Scientist: A phenylalanine on a strand of this Actinomycetes acylphosphatase lies at the heart of the site, with a helix alongside.

The target is: MADRLTAYVHGLVQGVGFRWWVRGEAVELDLTGSATNLPDGRVCVVAEGSGDHLEELLHRLQEKRTSHRRPGRVDRVAFKWSPAKGERGFSVE

The starting nanobody is: QVQLQESGGGLVQAGGSLRLSCAASGSTFDIFRFGWYRQAPGKLRELVAAITSDGGTNYADSVKGRFTISRDNAKNTVYLQMNSLKAEDTAVYYCNAEQEEGLFFVGYWGQGTQVTVSS

Predicted complex (target, then binder):
Amino acid sequence: MADRLTAYVHGLVQGVGFRWWVRGEAVELDLTGSATNLPDGRVCVVAEGSGDHLEELLHRLQEKRTSHRRPGRVDRVAFKWSPAKGERGFSVE
Amino acid sequence: QVQLQESGGGLVQAGGSLRLSCAASGSTFDIFRFGWYRQAPGKLRELVAAITSDGGTNYADSVKGRFTISRDNAKNTVYLQMNSLKAEDTAVYYCNAEQEEGLFFVGYWGQGTQVTVSS
């Protein structure tokens, strides 16, 4: 059963390559979804796939010191879990 | 902001015991739920034990009956008592704290402490 992660990422995350990095990590983890710049400076990450891979993506977003060459700076991540809605591919918006 | 610092890791013989501590600072401790996770080389991080703000506990099947999570709100510290240790318990152990904010959670991680179980 596929699950869905929705994460709002706060920090220095726009204009630094962050959304493209998220796509790269998501593809490696066999996740679908999107990474979207929001008008207030946050990035909204939506991902769907296996629960174990979603937890790994969330951990990579939450690390204070990145172990996966994450660009920018993540100050905080607000997240929730929900049932999958059928995301296809992984888009940068 | 919450800062988490794990301690108590080390080398221990199989069948032995070890107690991990996670000191939390920078926010109100009593509203968080905490978890201990572990990661062995080449594996994904897995939940070992969790404790809610009101003291409810949950354990991975592989550690039930051997590990006990607890919290001391007066000392802002979460513990993982690990008994009857096996070689398979060798991993880096991470403390996690999560706070509910509306429909969302905000989570924080410590840097980890190494536990090595020798046969």
């Amino acid at each position: 059963m596929a699950d869905r992660l929705t994460a709002y990422v706060h920090g220095l995350v726009q204009g630094v390559g962050f959304r493209w990095w998220v796509r790269g990590e998501a593809v490696e983890l066999d996740l679908t979804g999107s990474a979207t710049n929001l008008p207030d400076g946050r990035v909204c990450v939506v991902a769907e796939g296996s629960g174990d891979h979603l937890e790994e993506l969330l951990h990579r977003l939450q690390e204070k010191r990145t172990s996966h060459r994450r660009p920018g700076r993540v100050d905080r991540v607000a997240f929730k879990w929900s049932p999958a809605k059928g995301e296809r591919g992984f888009s940068v918006e | 902001q919450v800062q988490l610092q794990e301690s108590g890791g080390g080398l221990v013989q199989a069948g032995g015991s070890l107690r991990l501590s996670c000191a939390a600072s920078g926010s109100t401790f009593d509203i968080f739920r905490f978890g201990w996770y572990r990661q062995a080389p080449g594996k994904l991080r897995e939940l070992v034990a969790a404790i809610t703000s009101d003291g409810g506990t949950n354990y991975a099947d592989s550690v039930k009956g051997r590990f006990t999570i607890s919290r001391d709100n007066a000392k802002n510290t979460v513990y993982l008592q690990m008994n009857s240790l096996k070689a398979e318990d060798t991993a880096v152990y991470y403390c996690n704290a999560e706070q509910e904010e509306g429909l969302f959670f905000v989570g924080y991680w410590g840097q980890g402490t190494q536990v090595t179980v020798s046969s």

How do they meet?

Colleague: Numbering sequentially along each chain, that phenylalanine is target F79. The binder's CDR3 follows its strand, with F105 making a backbone hydrogen bond to F79, while framework residues L44, R45 and W109 meet the helix around target E56, H59 and Q62. These structures and binding effects are model predictions, and experiments might show otherwise.

Scientist: Take E101R+L103I+V106A+G107R, in CDR3. E101 forms a salt bridge with target R76, V106 rests on R76 and A78, L103 grazes K80, and G107 grazes Q62, V77 and F79.

Colleague: Predicted affinity falls sharply, and no reliable pose emerges. An arginine facing R76 could be repelled, but the four changes can't be separated.

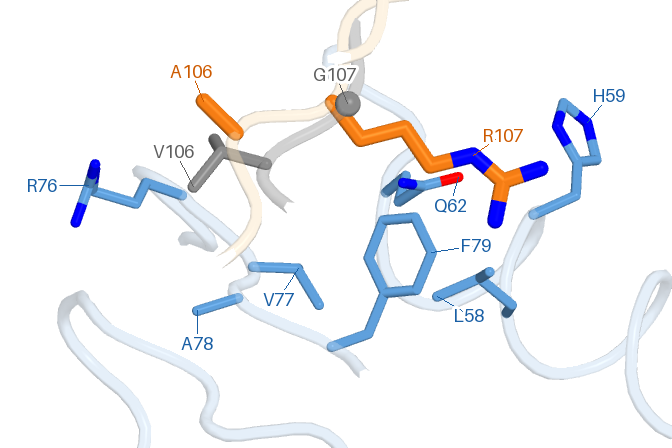
G107R and V106A are overlaid on the earlier pose near target Q62, R76, A78 and F79, with old side chains gray, new ones orange and target residues blue. Dashes in these pictures mark polar contacts in a single prediction; the text follows the consensus of the predictions, so the two can differ.

Scientist: What about L103E alone, where the leucine only brushes target K80?

Colleague: It is predicted to improve binding. E103 forms a salt bridge with K80, so a complementary charge probably does more here than a marginal nonpolar contact. This becomes the working design.

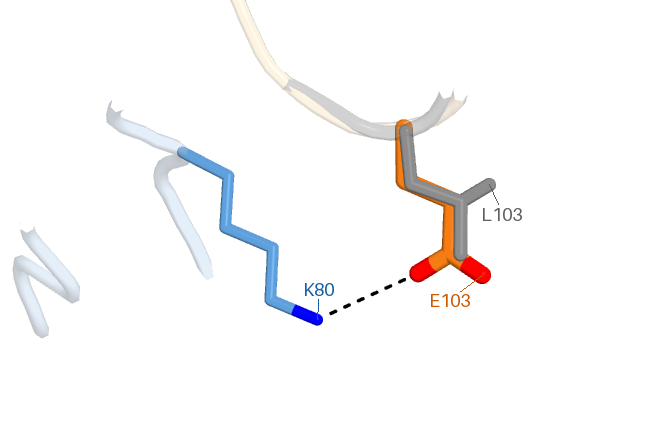
L103E is shown beside target K80.

Scientist: And E101Y+V106L? The glutamate pairs with target R76, and the valine lies against R76 and A78.

Colleague: That mutant is strongly disfavored by the calculation. Its pose is too uncertain to read contacts from, and we keep the working design.

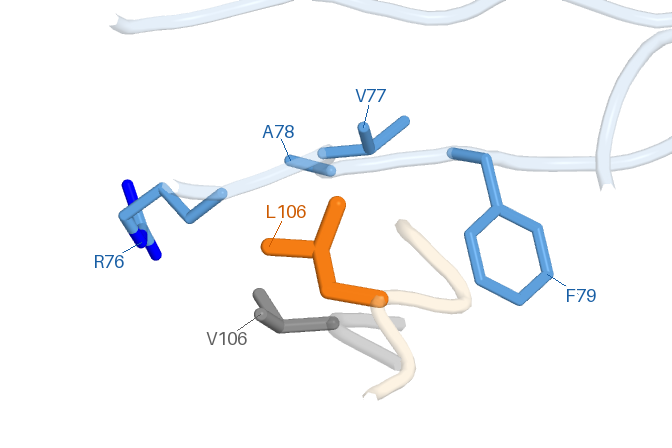
V106L is overlaid on the earlier pose near target R76, V77, A78 and F79.

Scientist: Suppose E101Y comes alone, replacing that partner of R76.

Colleague: It is expected to reduce affinity, though less severely. Y101 finds no lasting contact, while binder E98 picks up one with target F79. In this setting, the salt bridge seems to be lost without adequate compensation.

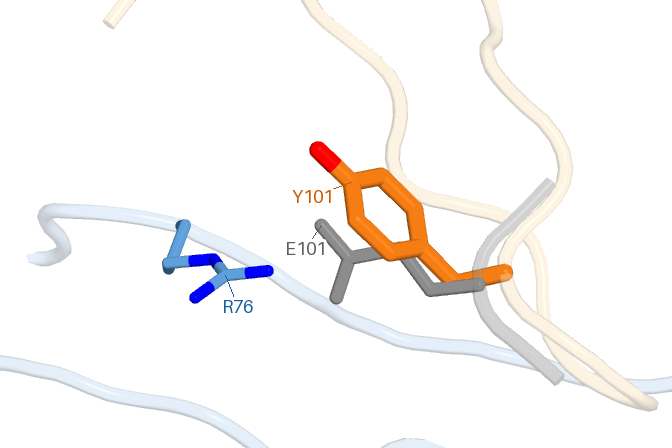
E101Y is shown with target R76.

Scientist: How about F104L+G107Y? F104 sits against target Y8, A78, F79 and K80, and G107 just reaches Q62, V77 and F79.

Colleague: The pair is computed to be unfavorable. L104 keeps the same neighbors, and Y107 presses on target L58, Q62 and F79. A ring may be too bulky between helix and strand, though neither change is isolated.

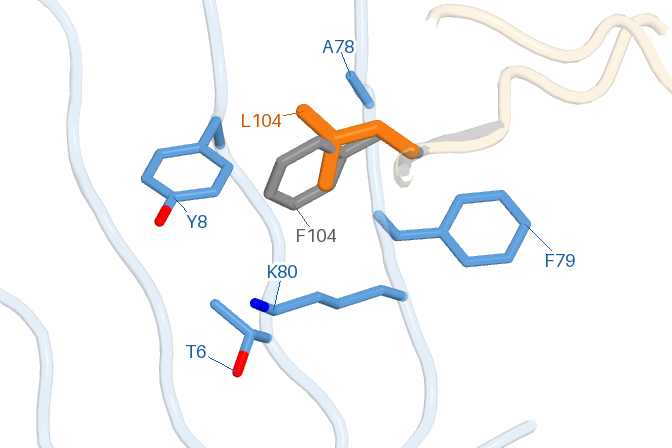
F104L is shown among target T6, Y8, A78, F79 and K80.

Scientist: Consider D30G+E100R+F104L+V106L. D30 in CDR1 and E100 in CDR3 have no stable target contact. F104 covers Y8 and A78 through K80, and V106 touches R76 and A78.

Colleague: Predicted affinity rises, and all four enter the working design. The leucines retain their predecessors' partners, while G30 and R100 stay off the target. Framework Y37 gains a hydrogen bond to target E55 and E98 contacts F79, although the E103 salt bridge disappears. The loop may settle differently, but no single change can take the credit.

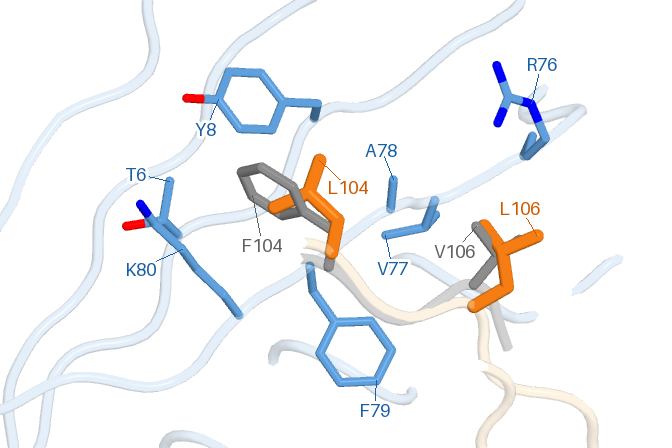
F104L and V106L are shown along target Y8 and R76 through K80.

Scientist: What happens with F105Y+G107Y? F105 both lies on target F79 and bonds to its backbone, and G107 sits lightly near Q62, V77 and F79.

Colleague: They are predicted to impair binding greatly. Y105 preserves the F79 contacts and Y107 meets L58, Q62 and F79, but binder E98 loses F79 and W109 no longer packs against Q62. The added bulk plausibly displaces its neighbors.

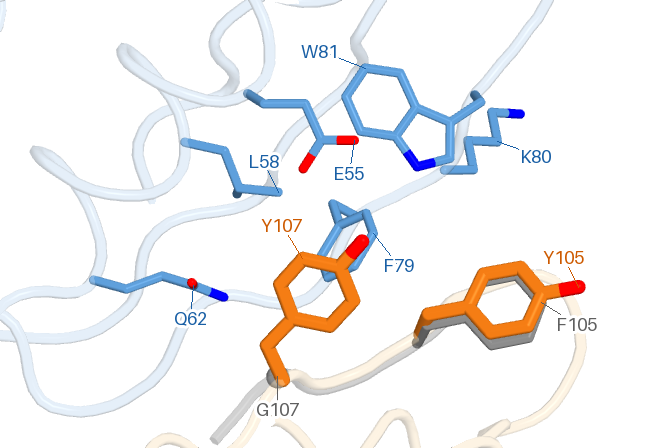
F105Y and G107Y are shown near target E55, L58, Q62, F79 and W81.

Scientist: Then there's E98P+E101W+L104H+F105Y. E98 and F105 touch target F79, E101 pairs with R76, and L104 covers the patch beside Y8.

Colleague: The calculation disfavors this heavily and gives no dependable pose. Proline restricts the backbone and histidine makes a nonpolar contact more polar, but either explanation is conjecture.

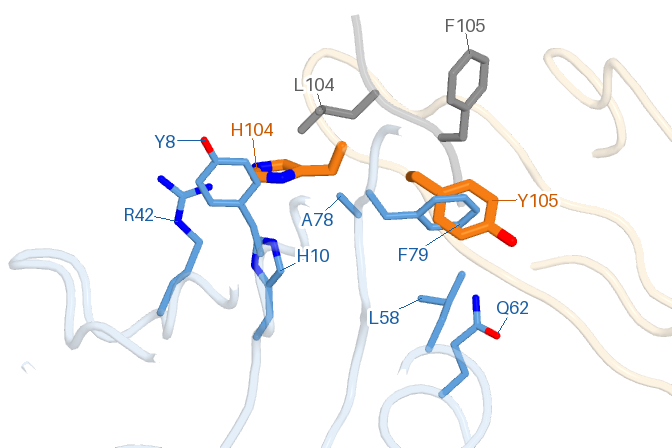
F105Y and L104H are overlaid on the earlier pose near target Y8, L58, Q62, A78 and F79.

Scientist: In CDR1, neither F29 nor F34 holds on to the target. What does F29S+F34S do?

Colleague: Predicted affinity is about the same. The serines make no steady contact either, suggesting that the interface doesn't depend on these rings. The working design stands.

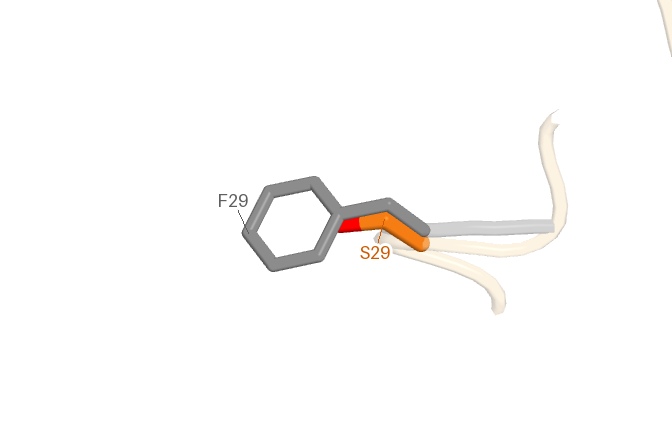
F29S is shown with no target residue close enough to draw.

Scientist: And E98V, where the glutamate leans on target F79?

Colleague: It is computed to be roughly neutral, and isn't kept. Valine only skims F79, so neither close packing nor negative charge appears essential here.

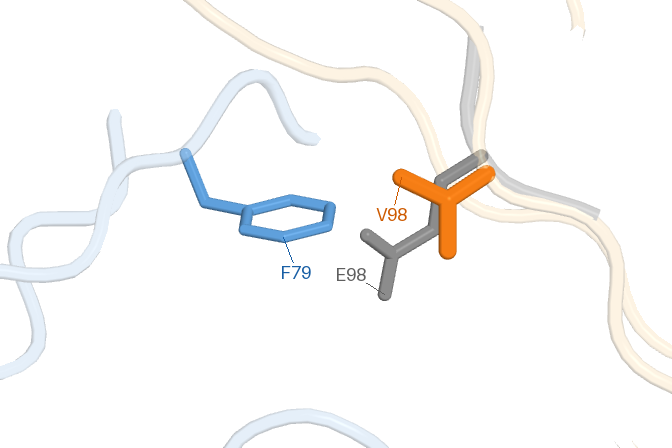
E98V is shown beside target F79.

Scientist: Take N58K+E98R+E101D+F105G. N58 in CDR2 has no regular contact, E98 and F105 rest on target F79, and E101 bridges to R76.

Colleague: A large loss of affinity is expected, with no trustworthy pose. Glycine removes the ring that meets F79, and aspartate has less reach toward R76. Either might contribute.

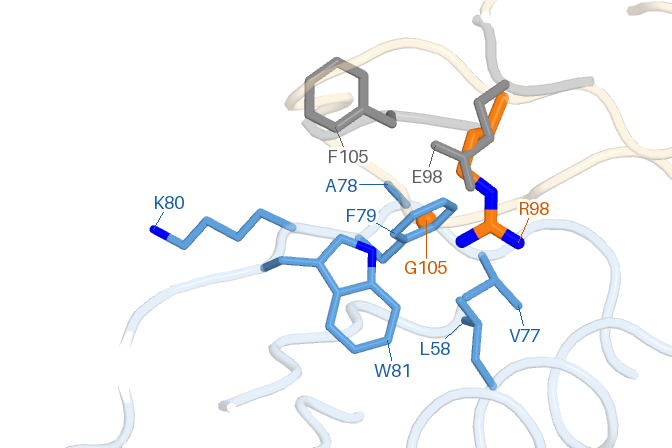
F105G and E98R are overlaid on the earlier pose near target L58 and V77 through W81.

Scientist: What about F29D+E101Y? F29 is off the interface, and E101 still pairs with target R76.

Colleague: Predicted binding hardly moves, so the working design stays. D29 remains out of contact, but Y101 now hydrogen-bonds to R76 and lies against R76 and A78. Those contacts may offset the salt bridge, and the loop changes adopted since the earlier tyrosine mutants may make them possible.

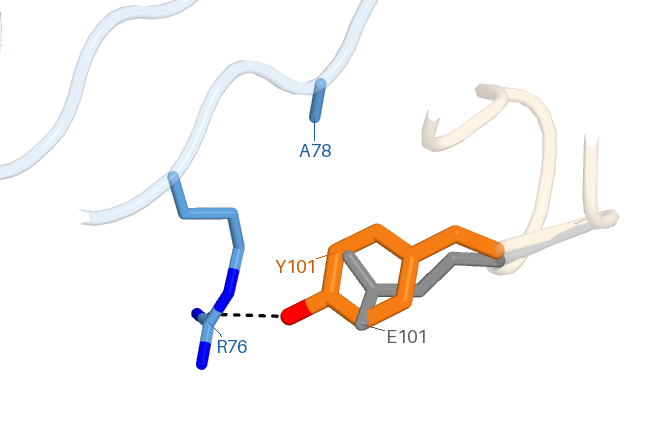
E101Y is shown with target R76 and A78.

Scientist: Suppose we have E98Y+L104F. E98 touches target F79, and L104 touches Y8, A78, F79 and K80.

Colleague: Predicted affinity falls. Both rings keep the same partners as the residues they replace, so the contacts don't explain the loss.

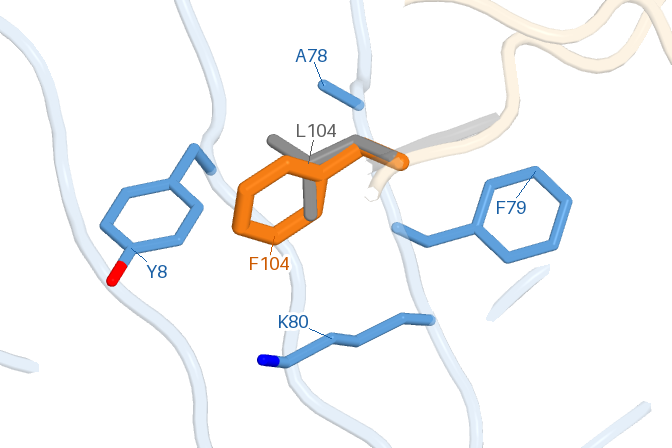
L104F is shown among target Y8, A78, F79 and K80.

Scientist: How does E103D+L104S+F105V+G107S fare? E103 now only brushes target K80, L104 and F105 cover the strand around F79, and G107 grazes Q62, V77 and F79.

Colleague: It is computed to be very unfavorable, and its pose is uncertain. Shrinking both 104 and 105 probably removes much of the nonpolar surface that meets the strand, though the other changes may matter too.

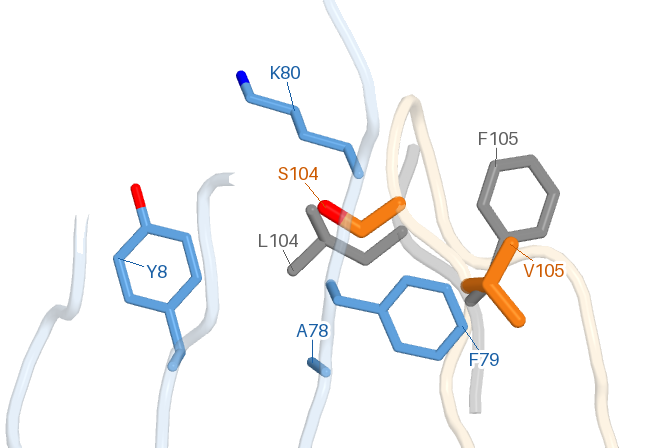
L104S and F105V are shown with target Y8, A78, F79 and K80.

Scientist: And G56S, at a CDR2 position with no persistent target contact?

Colleague: The calculation is essentially indifferent. Serine doesn't engage the target either, which likely explains it, and the change isn't adopted.

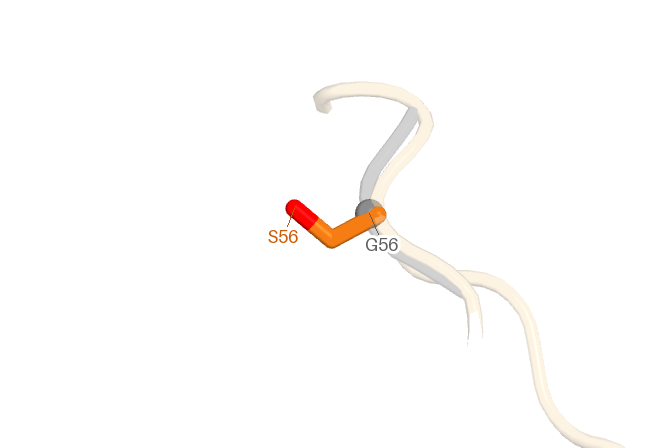
G56S is shown with no target residue near enough to draw.

Scientist: Consider E101M+E103T+L104F+L106R. E101 bridges to target R76, E103 grazes K80, L104 lies by Y8 and F79, and L106 rests on R76 and A78.

Colleague: This is predicted to impair binding severely, leaving no credible pose. Removing the acid near R76 while adding a positive charge beside it could be costly, but that is only an inference.

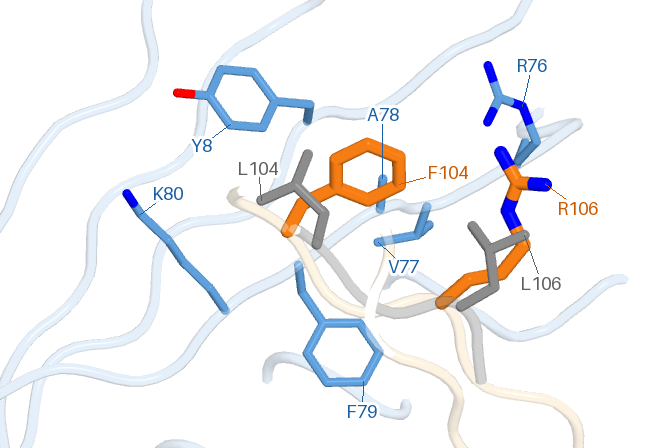
L104F and L106R are overlaid on the earlier pose along target Y8 and R76 through K80.

Scientist: What does G107R do by itself, given the glycine's faint contact with target Q62, V77 and F79?

Colleague: It is expected to reduce affinity. R107 forms a salt bridge with target E55 and lies against Q62 and F79, but binder Y37 loses its hydrogen bond to E55, and E98 loses F79. The new contacts seem to come at the expense of existing ones.

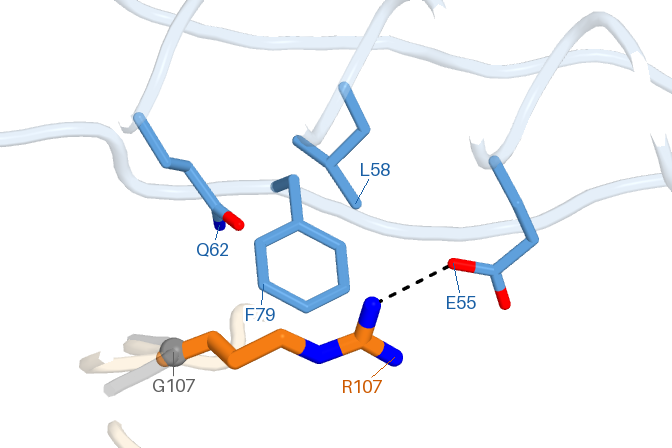
G107R is shown among target E55, L58, Q62 and F79.

Scientist: And F32E+E101Y? F32 in CDR1 has no steady contact, and E101 has its salt bridge with target R76.

Colleague: This pair is favored by the calculation and joins the working design. Y101 again hydrogen-bonds to R76 and covers R76 and A78, while E32 stays off the target. Since the same tyrosine contacts accompanied a neutral result with F29D, they don't explain the gain by themselves. The CDR1 change may act indirectly.

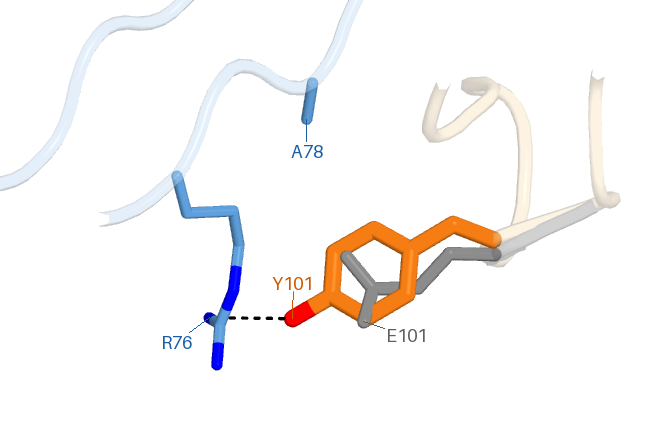
E101Y is shown next to target R76 and A78.

Scientist: What about R33K+E98L+Y101D+L104F? R33 in CDR1 is out of contact, E98 touches target F79, Y101 engages R76 and A78, and L104 covers Y8 and A78 through K80.

Colleague: Predicted affinity falls steeply. L98 and F104 keep the same partners, but neither K33 nor D101 holds the target. E103 regains its K80 salt bridge, while Y37 loses target E55 and W109 loses H59. Weaker contact with both R76 and the helix may account for the drop.

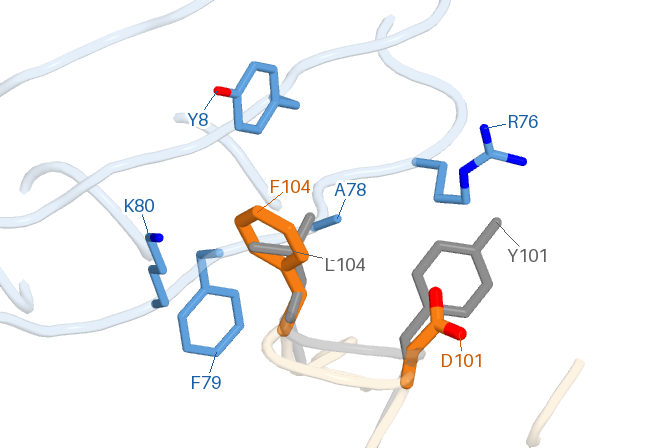
L104F and Y101D are shown with target Y8, R76, A78, F79 and K80.

Scientist: Which design comes out best overall?

Colleague: The one carrying D30G+F32E+E100R+E101Y+L103E+F104L+V106L. Its predicted binding is far better than the starting design's, and its interface is modelled with confidence.

Its sequence is: QVQLQESGGGLVQAGGSLRLSCAASGSTFGIERFGWYRQAPGKLRELVAAITSDGGTNYADSVKGRFTISRDNAKNTVYLQMNSLKAEDTAVYYCNAEQRYGELFLGYWGQGTQVTVSS

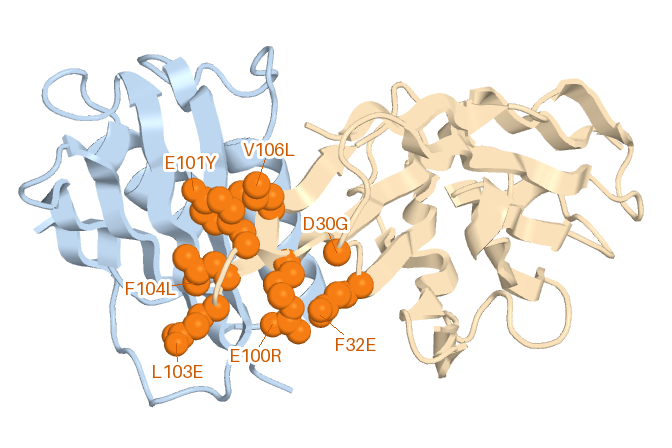
The final complex has the target in pale blue, the binder in pale orange and side chains that differ from the start as orange spheres.

Scientist: So what does this target want from a binder?

Colleague: The predictions favor a CDR3 lying along the strand from target R76 to K80. Binder F105 supplies the backbone hydrogen bond and a ring against F79, with nonpolar residues on either side, leucines at 104 and 106 in the best design. Position 101 suits a side chain that reaches R76: glutamate for a salt bridge or, in the right surroundings, tyrosine for hydrogen bonding and packing. Glutamate is favored over leucine at 103, although its bridge to K80 doesn't persist. On the helix, framework Y37, L44, R45 and W109 cover target E55, E56, H59 and Q62.

The predictions argue against bulk at 107, where glycine seems to leave room for neighboring contacts. Mutants that shrink 105, make 104 polar or put positive charge beside R76 are also disfavored, though those changes only ever come with others.